F98 sat on a helix of our target, an SCP domain-containing protein from Saponaria officinalis, offering a binder an aromatic ring to pack against. Around it lay W90, H91, I95, I101 and Y102, mixed with the positive side chains of K94 and R100.

The target sequence was: MGWLHISIAIIYTMSILFKSSVCELTQDDKDILLKYHNRERANVLVPPLKWSKKLEKIAQISAKKCHAVGSGRNGPYGENLAGYDVVNAWHLTKIWGFQRIYYNCAQNKCVDGPCSDYVQIVWRNTTLVGCASAICNGHVETPFFACEYYPPGRIPGQRPY

We began with this 63-residue minibinder: MVKPYLYIIEEEDYYKLIAIFKDEDGNVLYEEFVPVKKENLSLKIIKKFKKFAEEEYEYSLKE

Backbone model:
């Protein structure tokens, strides 16, 4: 009788503890992310972003959902997501930075591949960014990342720069 | 200019494009890798990846 109750309680508490594990970005990770955002923006003559702790907190909620394709944002924020093939913050900057090869400036559209993350990164009217990461399904080597942006970019009919 | 060695590795759902920059003795100076969806891979994209990697290497020298 008591043995069965003890076993159930141990399993339940272990599940709760593991479910809430979150891999936080270090200050160095945040600095790398902001620097690379602002390098891409400087290359197209767009003012730099500032880091927002409010957006960081929103990004943490989004990253914990562990979905590479967002179900949409209920707030007034832009959002970039990445996971499963990303090993760290430095690599993330290369994945999103590489999207610049897909952006056709003259046509204001993506050609030969996706560029929506890049378009948000260089969006002139966006002034704030905040990012976070999470461990999804025990994949500690490939964390999931989210960045939130305000004001939101990718407004239909408008150019990023 | 140091030119990269280019590699393509097939993964389950994407290709991994890799550029490795080496000195004359074969020491790795810089490496770069990105995923590309299999439907997007082409010779055009490989050439653009090479140029991207060269630009990123040049940025690394300024740091």

Every structure here was computed, and every verdict on binding came from assessing those models, with nothing measured.

The binder's third strand, from Y30 to V36, ran along target residues W90 to F98. Its helix laid I45, F49 and F52 on the patch around F98 and reached toward target K35 and R39 at its far end. Each round made one mutation in the template, the best design up to that point.

We opened with Y14Q, and predicted affinity stood above that of the template. On the binder's second strand, tyrosine had packed against D85 in a target loop. Glutamine made a hydrogen bond to it instead, and binder F33 picked up target V87. A smaller polar group plausibly suited this charged spot, and Y14Q entered the template.

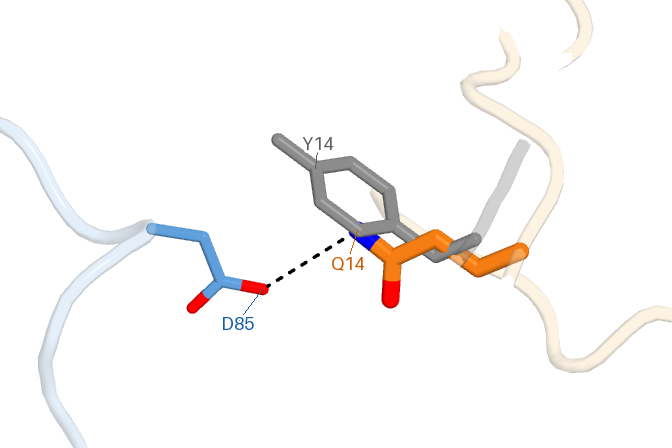
Y14Q is shown beside target D85, with the old side chain in gray, the new one in orange and the target in blue. In every panel, a dashed line is a polar contact in that particular model; the description keeps to bonds found in a majority of the models.

Y7D was worth a look because it severely impaired predicted binding. Neither residue at this first-strand position held a steady contact with the target. Yet binder Y30 lost its hydrogen bond to target K94, and F33 and V34 lost some packing, although E32 gained a contact. Aspartate is a poor strand former, so it may have unsettled the sheet. We kept tyrosine.

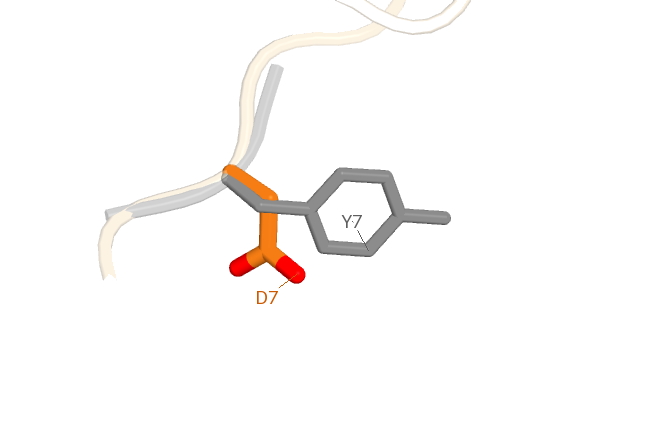
Y7D is shown with no target residue close enough to draw.

Next came Y30F, which hurt binding in the model. The third-strand tyrosine had packed on target W90 and hydrogen-bonded to K94, while phenylalanine held neither contact. Since the two differ only by a hydroxyl, that group probably anchored the ring. Y30 stayed.

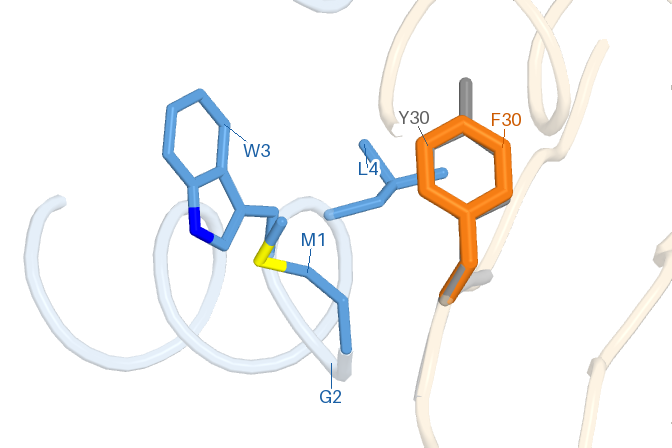
Y30F is shown with target M1, G2, W3 and L4, the old binder laid onto the new pose.

With F33S, predicted affinity fell far below the template's. Further along the same strand, phenylalanine had packed on target V87 and H91, and its backbone had hydrogen-bonded to H91. Serine kept none of this, and binder Y30, V34 and V36 also lost packing. The ring apparently helped seat the whole strand, and a new salt bridge from binder E32 to target K94 was not enough to compensate. We retained F33.

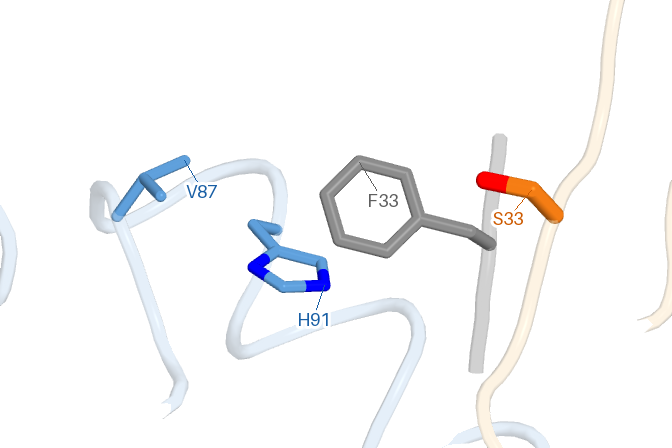
F33S is shown with target V87 and H91.

F52N drew our attention because it weakened modelled binding. From the binder's helix, phenylalanine had covered target K94, G97, F98 and R100. Asparagine still touched F98 and gained a hydrogen bond to R100, but a small amide seemed a poor substitute for so broad a nonpolar face. We set it aside.

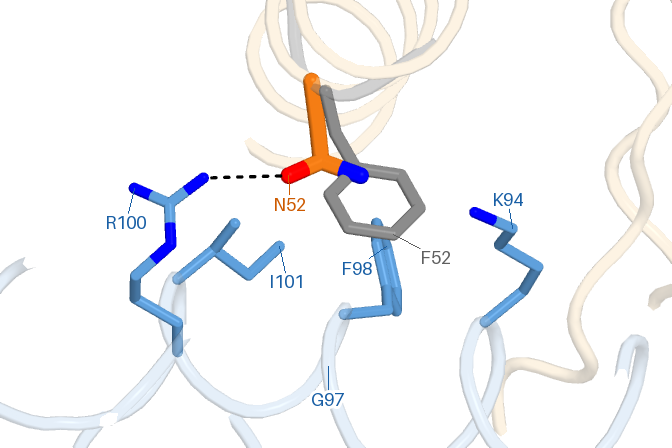
F52N is shown with target K94, G97, F98, R100 and I101.

We evaluated V36D, which badly hurt predicted binding. This third-strand valine had packed on target F98, whereas aspartate gave that up and hydrogen-bonded to Y102. Placing a charge by an aromatic patch likely cost more in shed water and lost packing than the bond repaid. Valine remained.

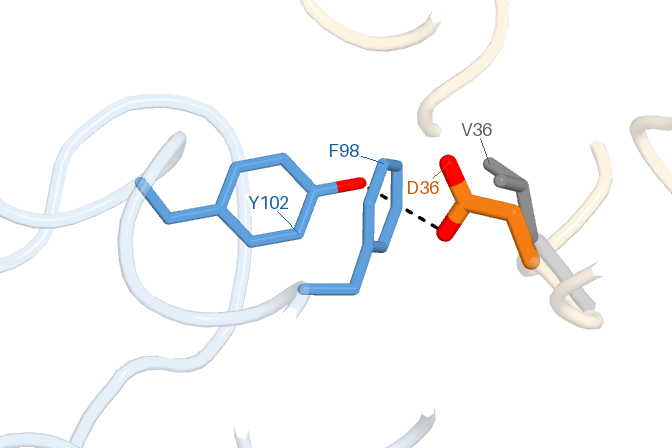
V36D is shown with target F98 and Y102, the old binder laid onto the new pose.

After E63Q, expected affinity rose above the template's. At the binder's C-terminus, glutamate had packed on target K35, formed a salt bridge with it and hydrogen-bonded to Y36. Neutral glutamine made just a hydrogen bond to K35. The contacts did not explain the gain, but E63Q was carried forward.

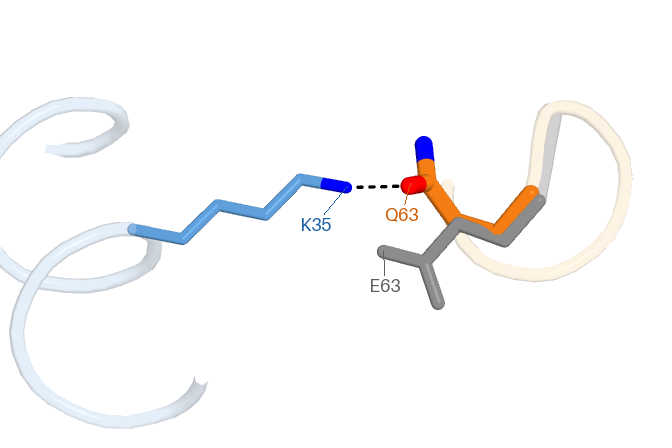
E63Q is shown with target K35, the old binder laid onto the new pose.

E32F merited a look because it improved computed binding. The third-strand glutamate had only grazed target W90 and K94, and phenylalanine packed on both. Lysine has a long hydrocarbon stem, so a nonpolar partner can suit it despite its charged tip. The pose also shifted, adding contacts from binder V34 to target I95, E55 to R39 and Y59 to Y36, so the benefit may not have been purely local. E32F joined the template.

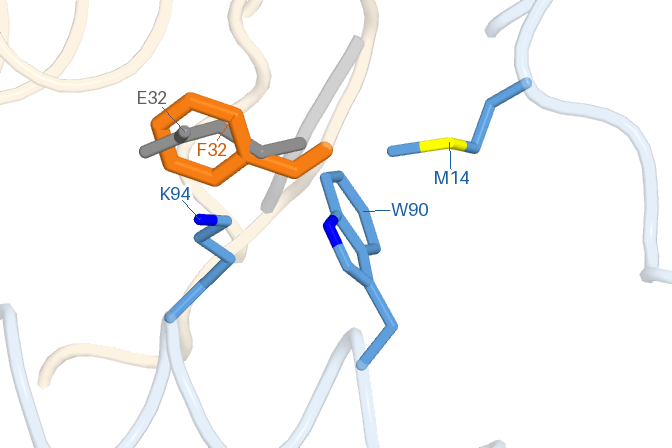
E32F is shown with target M14, W90 and K94, the old binder laid onto the new pose.

We then assessed L6V, which neither helped nor hurt predicted binding. Neither side chain on the first strand engaged the target steadily. Binder K48 lost its hydrogen bond to the backbone of target I101, with no evident penalty. The template was unchanged.

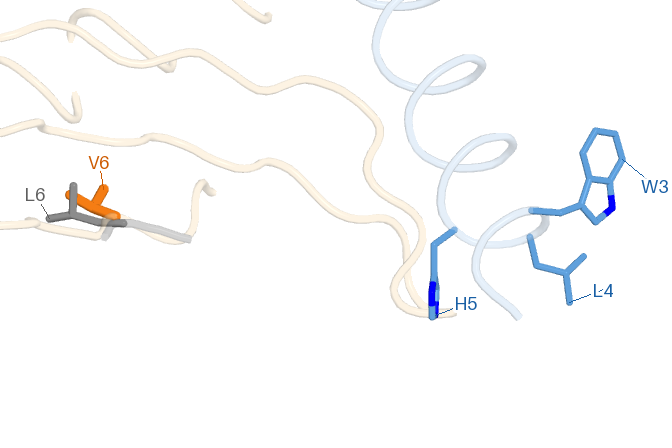
L6V is shown with target W3, L4 and H5.

F32L left predicted affinity about level with the template's. Leucine packed on target W90 and K94 as phenylalanine had, though the pose moved and a few neighboring contacts changed. This suggested that nonpolar bulk mattered more here than aromaticity. We kept F32.

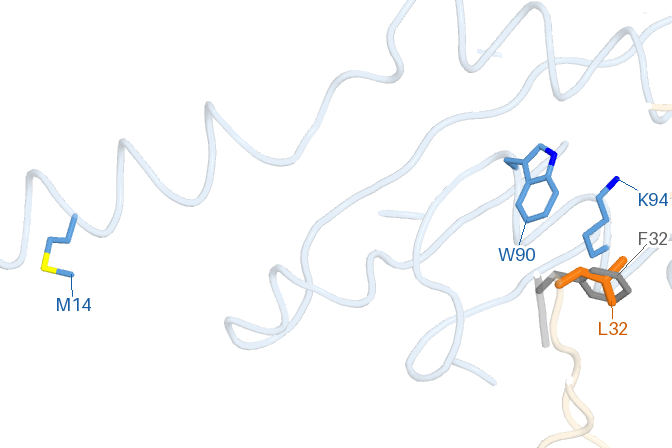
F32L is shown with target M14, W90 and K94.

I18L was of interest because it hardly moved modelled binding. This second-strand position had no lasting target contact before or after. Nearby, binder K16 gained a salt bridge to target D85 without visible benefit, and isoleucine stayed.

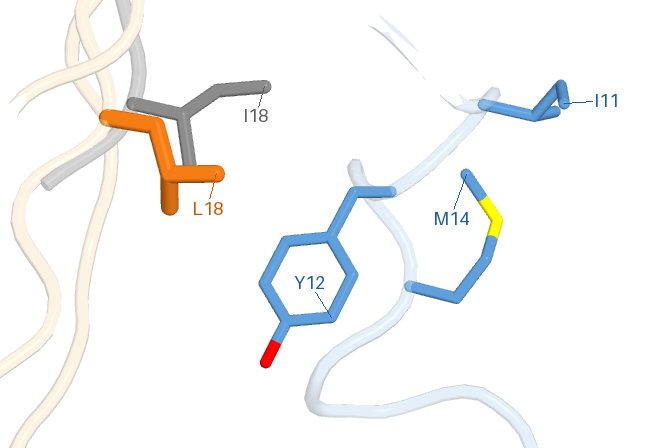
I18L is shown with target I11, Y12 and M14.

We tested F52L, which greatly hurt predicted binding. Where phenylalanine had spanned four target residues, the leucine variant gave no reliable pose, leaving no new contacts to interpret. Being hydrophobic was apparently not enough here, and the flat ring may have been needed to lie over target G97. The mutation was dropped.

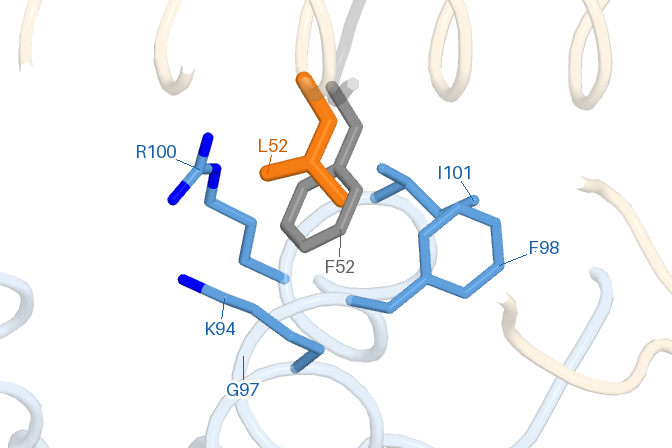
F52L is shown with target K94, G97, F98, R100 and I101.

With I18F, expected affinity stood roughly where the template's did. The ring found no steady partner on the target. The salt bridge from binder K16 to target D85 appeared again, while binder V34 lost its packing on K94. We did not adopt it.

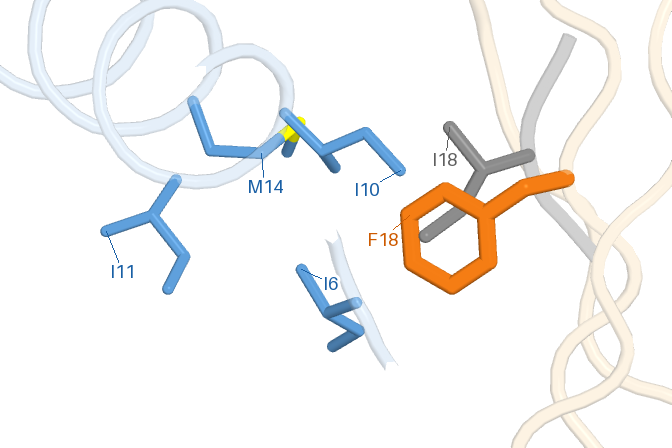
I18F is shown with target I6, I10, I11 and M14.

I18W was worth examining because it left computed binding much the same. Even tryptophan made no stable target contact. K16 again paired with target D85, while binder V34, K48 and E55 each lost a contact. Position 18 seemed to tolerate hydrophobic residues of varied size, and we kept isoleucine.

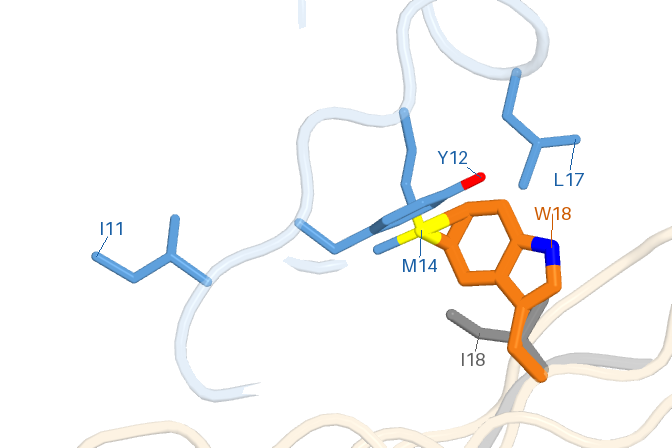
I18W is shown with target I11, Y12, M14 and L17.

We evaluated Q14L, which made little difference to predicted binding. Leucine gave up glutamine's hydrogen bond and only brushed target D85. That bond was therefore probably dispensable, and the earlier gain may have owed more to removing tyrosine's bulky ring. Q14 stayed.

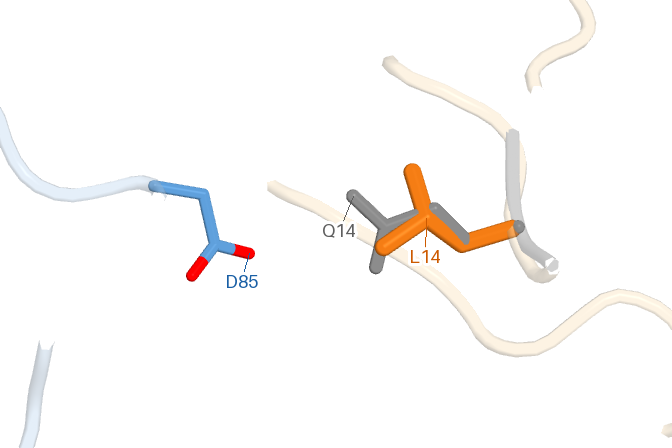
Q14L is shown with target D85.

After F52H, predicted affinity stood below the template's. Histidine packed on target F98 and I101 and hydrogen-bonded to R100, but lost phenylalanine's contacts with K94 and G97. As with asparagine, a polar bond seemed only partial compensation for the larger, nonpolar ring. We kept F52.

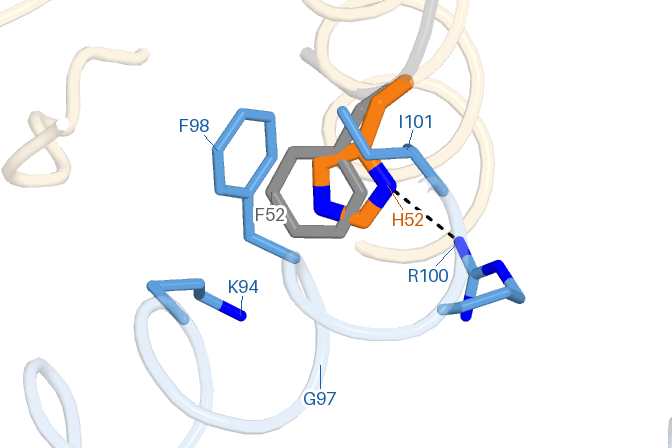
F52H is shown with target K94, G97, F98, R100 and I101.

The best design overall was thus Y14Q/E32F/E63Q, with a confidently modelled interface and predicted binding far better than the start's.

Its sequence was: MVKPYLYIIEEEDQYKLIAIFKDEDGNVLYEFFVPVKKENLSLKIIKKFKKFAEEEYEYSLKQ

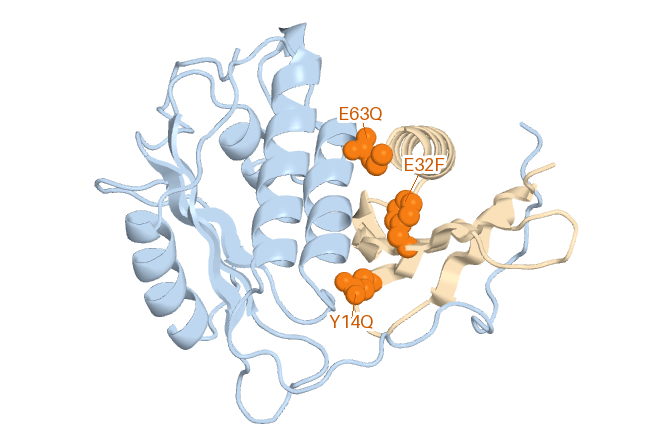
The final complex is shown with the target in pale blue, the binder in pale orange and the side chains that differ from the start as orange spheres.

So what did this target want? The predictions favored nonpolar cover over its helical face: phenylalanine at binder position 52 across K94, G97, F98 and R100, valine at 36 against F98, phenylalanine at 33 on H91, and phenylalanine or leucine at 32 on W90 and K94. They favored tyrosine with its hydroxyl at 30, and neutral residues at the edges, glutamine or leucine at 14 and glutamine at 63. Binder I45 and F49, and the salt bridges from K44, E55 and E56, also lined the interface but went untested, while positions 6 and 18 accepted the hydrophobic swaps tried. The predictions argued against shrinking the rings at 33 and 52, trading packing near F98 for a hydrogen bond, and putting aspartate in place of Y7, even though it had no steady hold on the target.